# Mutating a minibinder against a YncE family protein

The target is a YncE family protein from Gammaproteobacteria.

Target sequence: SPDETLLYATSFEANALSVINVATGEIIQSITTGAHPDSFILSRDGTKAWVMNRTSNSVSAIDLVAYQHVADIPLEKYDGTGT

Starting binder sequence: MKKRKRLRIEFILLDEDGREVPINFIGYFKSEEEREKIVEVAEKVFEKTLKELGIDPEKAPIEVFMNIEED

Predicted structure:
Amino acid sequence: SPDETLLYATSFEANALSVINVATGEIIQSITTGAHPDSFILSRDGTKAWVMNRTSNSVSAIDLVAYQHVADIPLEKYDGTGT
Amino acid sequence: MKKRKRLRIEFILLDEDGREVPINFIGYFKSEEEREKIVEVAEKVFEKTLKELGIDPEKAPIEVFMNIEED
Repeated sequence: SPDETLLYATSFEANALSVINVATGEIIQSITTGAHPDSFILSRDGTKAWVMNRTSNSVSAIDLVAYQHVADIPLEKYDGTGT
Repeated sequence: MKKRKRLRIEFILLDEDGREVPINFIGYFKSEEEREKIVEVAEKVFEKTLKELGIDPEKAPIEVFMNIEED
């Protein structure tokens, strides 16, 4: 069978990480992120993604094998006034 | 580990207020042919996204960045 190549995409306005089949150009899955994903990285083995959400100030942990949002990890600002 | 490489494509769109609106893609490839296909698909998806947002790609300032990331 043909070897499927996957493309991962985030869009600032879509609040999701999309999985795209490169051969067809069709979206296979969309996994909801926090608000306004800015960028993301993949784990070295490609089984996980961490999506930086600018507006919600959080990181979405995504399981790319199960296509599931696992957790949102808040990014708290430390500025000397917080406790 | 496999000999796949990662291509990151980043489109940065400036909206009407001058705010950056990033759209990021990561794809895996083993050959130049696969890399070119990833770029083609990413460009098509990006253009579809612009249409859904009502943005004219000929009038919007867009910057494109591409990096090959290796493990």

All structures and binding effects described here are inferred by computation, and none has been measured.

## Mutant 1: F25V + K37I

In the starting binder, F25 on strand 2 rests against target L7 and A9, while K37 on helix 1 touches target V22. With F25V + K37I, predicted binding is far weaker. The calculation finds no reliable placement for the binder, so new contacts cannot be described. Removing a large ring from a hydrophobic patch is a plausible cause, although K37I may contribute. The starting design remains the running best.

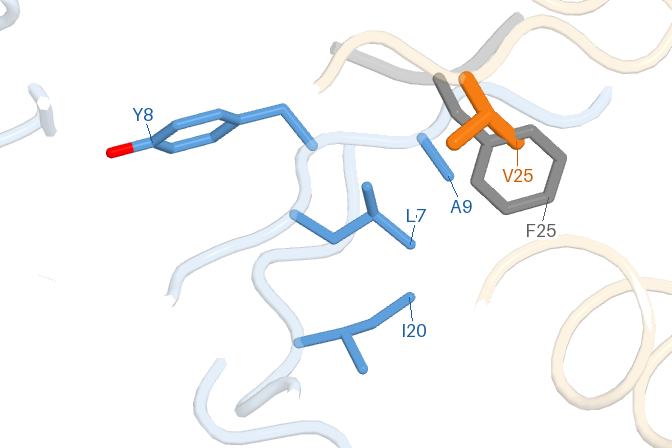
The F25V site, with the old side chain in gray, the new one in orange and target L7, Y8, A9 and I20 in blue. Here and below, any dashes link polar atoms that lie close in one sampled model; some don't hold up in repeat predictions, and the text doesn't count them.

## Mutant 2: I26Y + E34Y

Binder I26, on strand 2, pairs its backbone with target Y8 and lays its side chain on target F40 and L42. Helix residue E34 only grazes target T5. Predicted affinity is essentially unchanged, and neither mutation is kept.

Y26 retains the pairing and the F40 contact but exchanges L42 for a hydrogen bond to the backbone of target D38. Y34 meets target E4. The gains and losses may simply cancel.

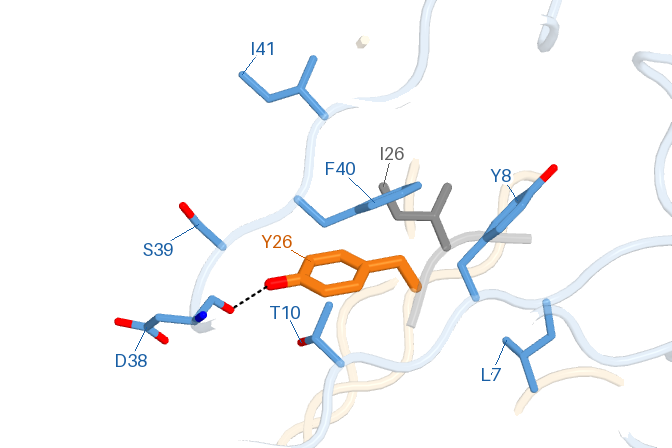
I26Y beside target Y8, D38 and F40.

## Mutant 3: V21S + I38M

On binder strand 2, V21 touches target F12, and on the helix, I38 touches target V22. The calculation favors V21S + I38M, which becomes the running best.

S21 still meets F12, while M38 reaches target L7 as well as V22. Elsewhere, binder F25 gains target I20, binder V41 gains target G25, and binder R4 bonds to the backbone of target R44 as binder R6 loses its bonds in that region. Flexible methionine may fill the hydrophobic patch better than branched isoleucine, but its effect cannot be separated from that of V21S.

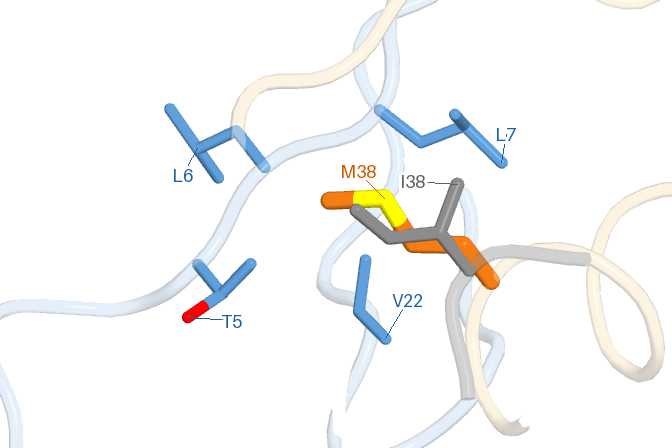
I38M with target T5, L6, L7 and V22.

## Mutant 4: I26F

This mutation puts an aromatic ring in place of binder I26, which lies against target F40 and L42. Predicted affinity falls, so isoleucine stays. F26 touches the same residues and keeps the backbone bond to target Y8, leaving the decline unexplained by contacts alone. The rigid ring may fit this surface less comfortably.

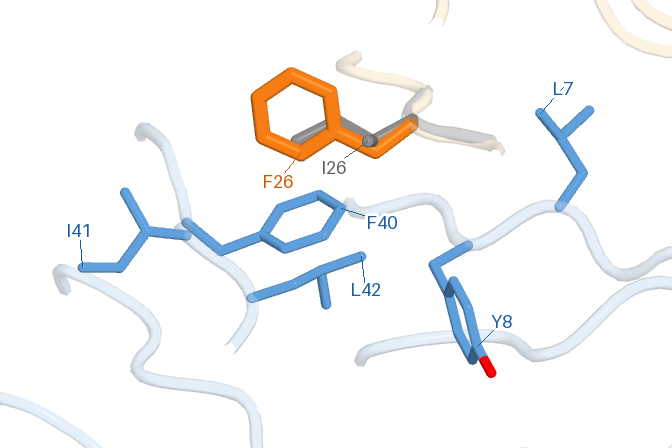
I26F near target Y8, F40 and L42.

## Mutant 5: R4Y + F25Y

Binder R4, on strand 1, hydrogen-bonds to the backbone of target R44, and binder F25 covers target L7, A9 and I20. With tyrosine at both positions, predicted binding is weaker, and the running best stands.

Y4 makes no lasting contact with the target, while Y25 keeps A9 and I20 but loses L7. Either the missing arginine bond or a polar hydroxyl among hydrophobic side chains could account for the decline.

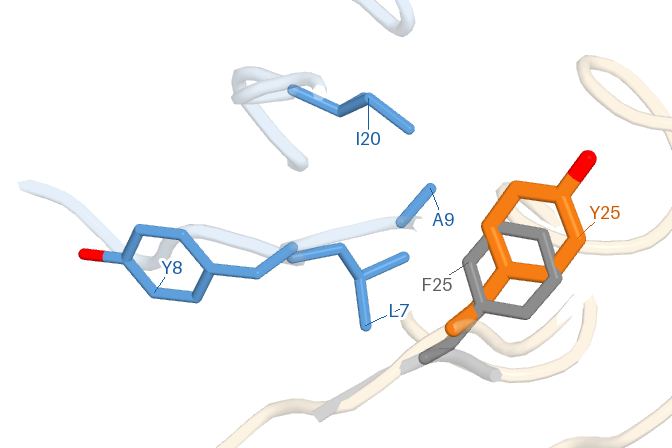
F25Y with target L7, Y8, A9 and I20.

## Mutant 6: K37M

K37, on the binder helix, leans on target V22. Methionine offers a similarly long side chain without the charge. Predicted affinity holds about level, and the mutation is not adopted. M37 also touches V22, which suggests that this contact depends on the hydrocarbon portion of lysine more than on its charged tip.

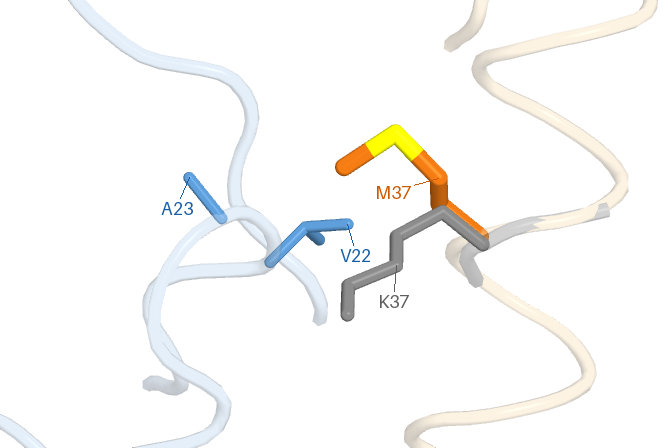
K37M next to target V22 and A23.

## Mutant 7: F25Y + E34S

In the running best, F25 sits on target L7, A9 and I20, and E34 hydrogen-bonds to target T5. The calculation disfavors F25Y + E34S, so both are dropped.

Y25 again loses L7, and S34 bonds to target E4 in place of T5. A salt bridge between binder K30 and target D3 also disappears. F25Y has now accompanied a decline with two different partners, casting suspicion on the hydroxyl without isolating it.

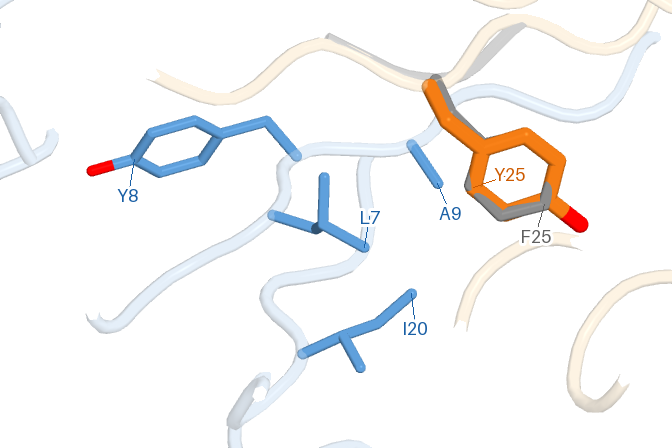
Target L7, Y8, A9 and I20 around the F25Y mutation.

## Mutant 8: Y28F + M38Y

Binder Y28, on strand 2, contacts target L42, while binder M38 spans target L7 and V22. Predicted affinity decreases with this pair, leaving the running best unchanged.

F28 keeps L42 and adds target G46, and Y38 retains both partners of methionine. However, binder V41 loses target G25, and the K30 salt bridge to target D3 breaks. A bulky ring at position 38 may displace the helix, though the missing hydroxyl at 28 could also matter.

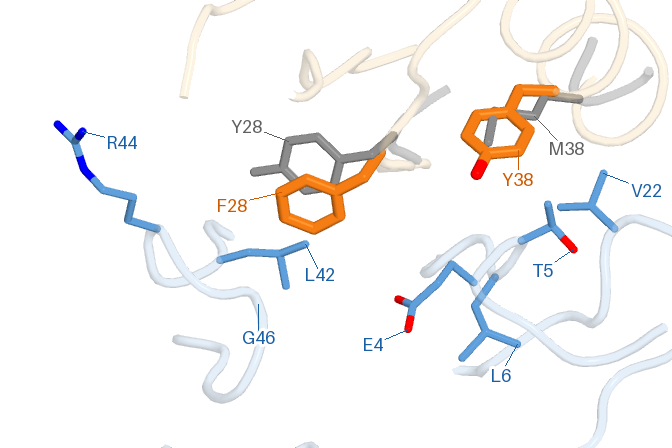
M38Y and Y28F, with target residues including V22, L42 and G46.

## Mutant 9: R4W + I26V

These mutations replace binder R4, which bonds to the backbone of target R44, and shorten binder I26, which touches target F40 and L42. Predicted binding is weaker, and neither is retained.

W4 merely brushes target S1. V26 preserves the contacts of isoleucine with one carbon fewer. The lost hydrogen bond, looser packing at position 26, or both may be responsible.

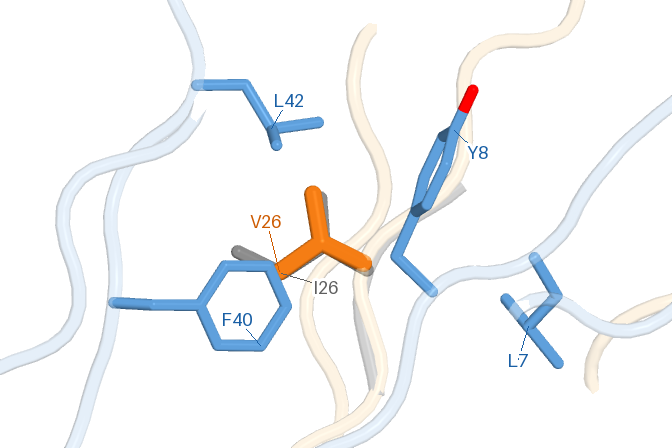
I26V alongside target L7, Y8, F40 and L42.

## Mutant 10: F25V + M38Y

Binder F25 and M38 share target L7, with F25 also covering target A9 and I20 and M38 reaching target V22. When the first shrinks and the second grows, predicted affinity falls sharply. The running best stays.

V25 touches only L7. Y38 keeps L7 and V22 and adds a hydrogen bond to the backbone of target E4. Extra bulk on the helix apparently cannot replace the ring on the strand, and may carry a cost of its own.

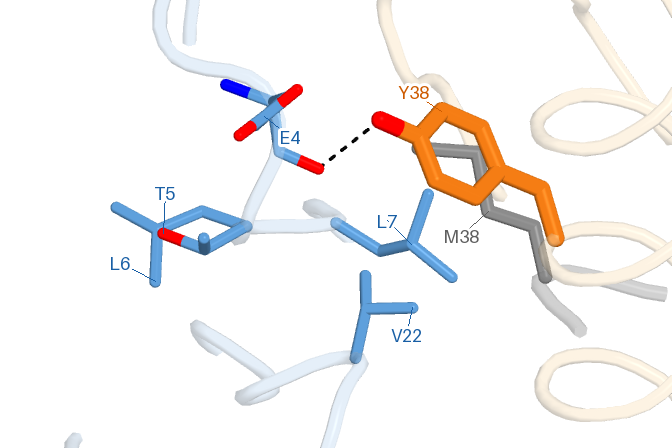
M38Y among target E4, T5, L6, L7 and V22.

## Mutant 11: P22R + K37F

Binder P22, on strand 2, forms a backbone hydrogen bond with target F12 and nestles against F12 and D38. Binder K37 lies along target V22 and A23. P22R + K37F is strongly disfavored by the calculation and is discarded.

No dependable model of the complex emerges, so contacts cannot explain the result. Either long arginine or rigid phenylalanine might be difficult to accommodate.

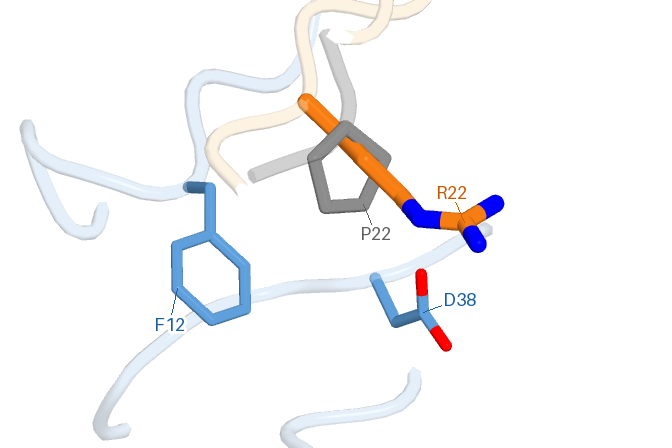
The P22R site with target F12 and D38.

## Mutant 12: I26L

Binder I26 contacts target F40 and L42, and leucine has the same atoms with the branch one carbon farther from the backbone. Predicted affinity rises, and I26L joins the running best.

L26 keeps both contacts and the backbone bond to target Y8, so the gain presumably reflects a better match of shape. The salt bridge from binder K30 to target D3 is lost here too, suggesting that it is dispensable.

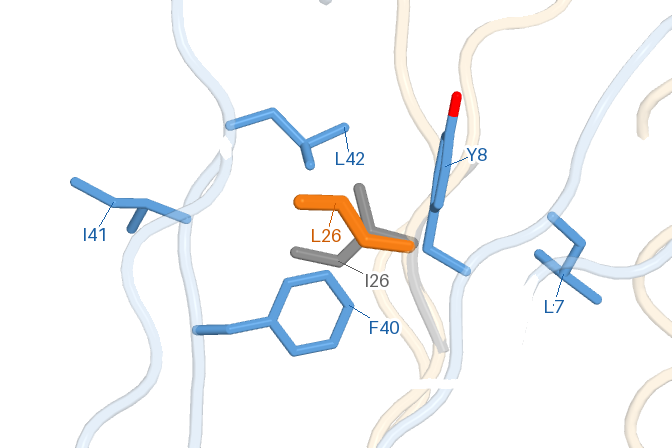
I26L with target residues including Y8, F40 and L42.

## Mutant 13: P22K + K37R

Binder P22 touches target F12 and D38, and binder K37 touches target V22 and A23. With P22K + K37R, predicted binding is stronger, and both mutations are carried forward.

K22 keeps the backbone bond to F12 but gives up proline's packing, and shows no salt bridge to D38. Binder L13, I23 and L53 now gather around target F12. R37 stays on V22 and hydrogen-bonds to the backbone of A23. Removing proline's constraint may let the binder settle around F12, while arginine may secure the helix, but neither effect is isolated.

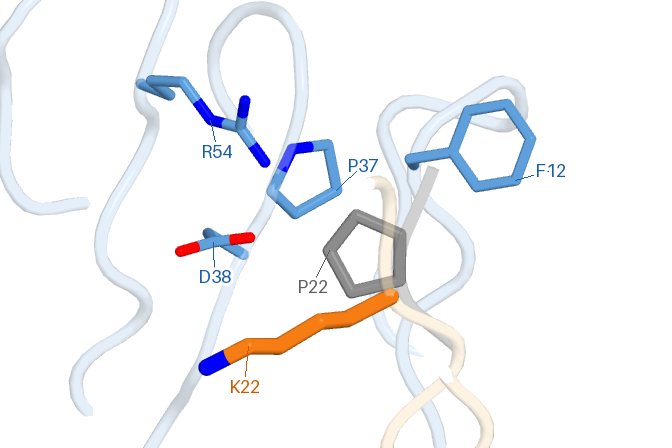
P22K near target F12, P37, D38 and R54.

## Mutant 14: R6K

In the running best, R6 on strand 1 makes only glancing contact with target L42. R6K leaves predicted binding much the same and is not kept. K6 is similarly peripheral, so swapping one positive side chain for another probably alters little at the interface.

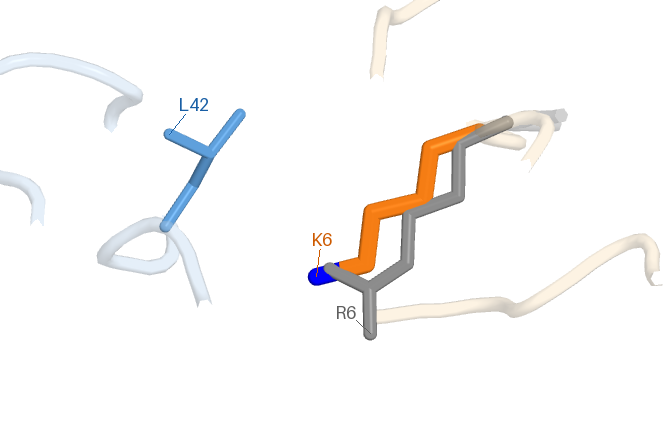
R6K beside target L42.

## Mutant 15: L26I + L53F

Binder L26 rests on target F40 and L42, while helix residue L53 meets target F12 and E13. Predicted affinity decreases greatly, and both leucines stay.

I26 keeps its backbone pairing and F40 but loses L42. F53 leaves F12 and lies against target E13 and A14. Reversing the favorable I26L mutation probably explains some of the decline, and reduced packing around F12 may add to it.

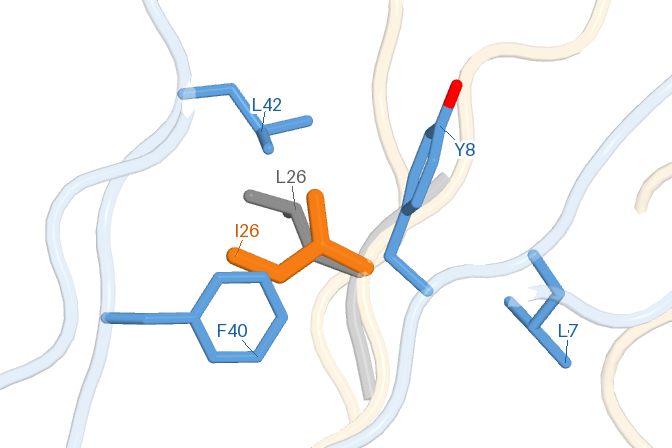
L26I with target L7, Y8, F40 and L42.

## Mutant 16: K22P + E34I

Binder K22 pairs with the backbone of target F12, and binder E34 hydrogen-bonds to target T5. K22P + E34I makes predicted binding much weaker, so the running best is retained.

P22 regains its packing on target F12 and D38, but binder L13 and I23 withdraw from F12, and the backbone of binder E20 loses its bond to target R54. I34 touches T5 without a hydrogen bond. Both proline's effect on its neighbors and the lost polar contact may contribute.

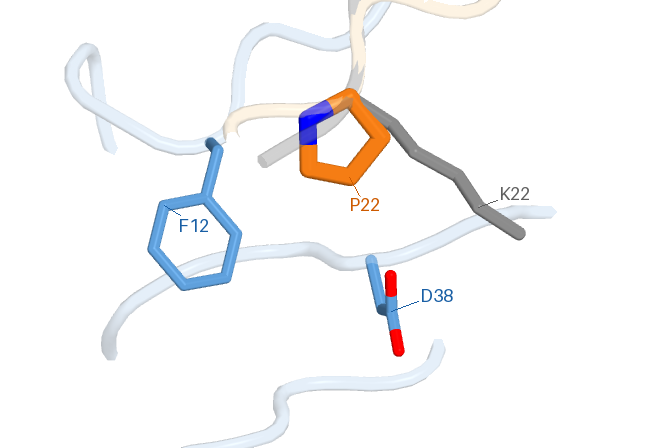
K22P next to target F12 and D38.

## Mutant 17: K22P + Y28I

Binder K22 has its backbone bond to target F12, while binder Y28 only skims target T5, L6, L42 and S43. The calculation disfavors this pair, and it is set aside.

I28 settles on L42, and binder R6 recovers bonds to the backbone of target L42, S43 and R44. Yet binder L13, I23 and E20 lose the same contacts as in mutant 16. The repetition suggests that proline makes local contacts at its neighbors' expense, although K22P is never tested alone.

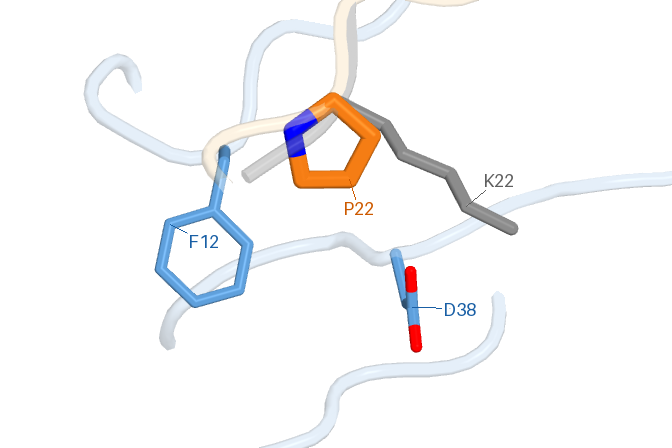
Target F12 and D38 at the K22P site.

## What the predictions favor

The best design overall is mutant 13, which carries V21S + P22K + I26L + K37R + I38M. Its predicted binding is far stronger than that of the starting design, and its interface is modelled with confidence.

Final binder sequence: MKKRKRLRIEFILLDEDGRESKINFLGYFKSEEERERMVEVAEKVFEKTLKELGIDPEKAPIEVFMNIEED

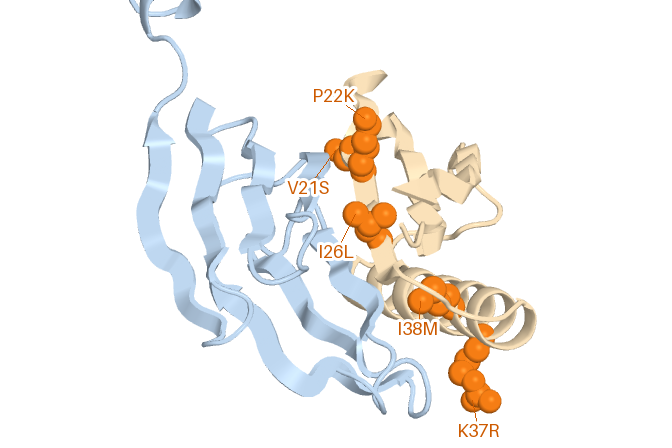
The whole final complex, with the target in pale blue, the binder in pale orange and side chains that differ from the start as orange spheres.

The predictions favor a binder strand that pairs with the target backbone, joining binder positions 22, 24 and 26 to target F12, T10 and Y8. Hydrophobic side chains flank this pairing. Phenylalanine at 25 covers target L7, A9 and I20, supported by binder M38 and V41 on target L7 and V22. Leucine at 26 fits target F40 and L42, and is the only improvement traced to a single mutation.

Around target F12, the favored arrangement has serine at 21 and lysine at 22, with binder L13, I23 and L53 surrounding the ring. Polar side chains add hydrogen bonds: binder R4, R8 and R37 reach the backbone of target R44, F40 and A23, respectively, and binder E34 reaches target T5.

At position 26, the calculation prefers leucine to isoleucine and isoleucine to phenylalanine. With less certainty, because the evidence comes from paired mutations, it also argues against valine or tyrosine at 25, valine at 26, proline at 22, aromatic residues at 4, 38 and 53, and arginine at 22 combined with phenylalanine at 37.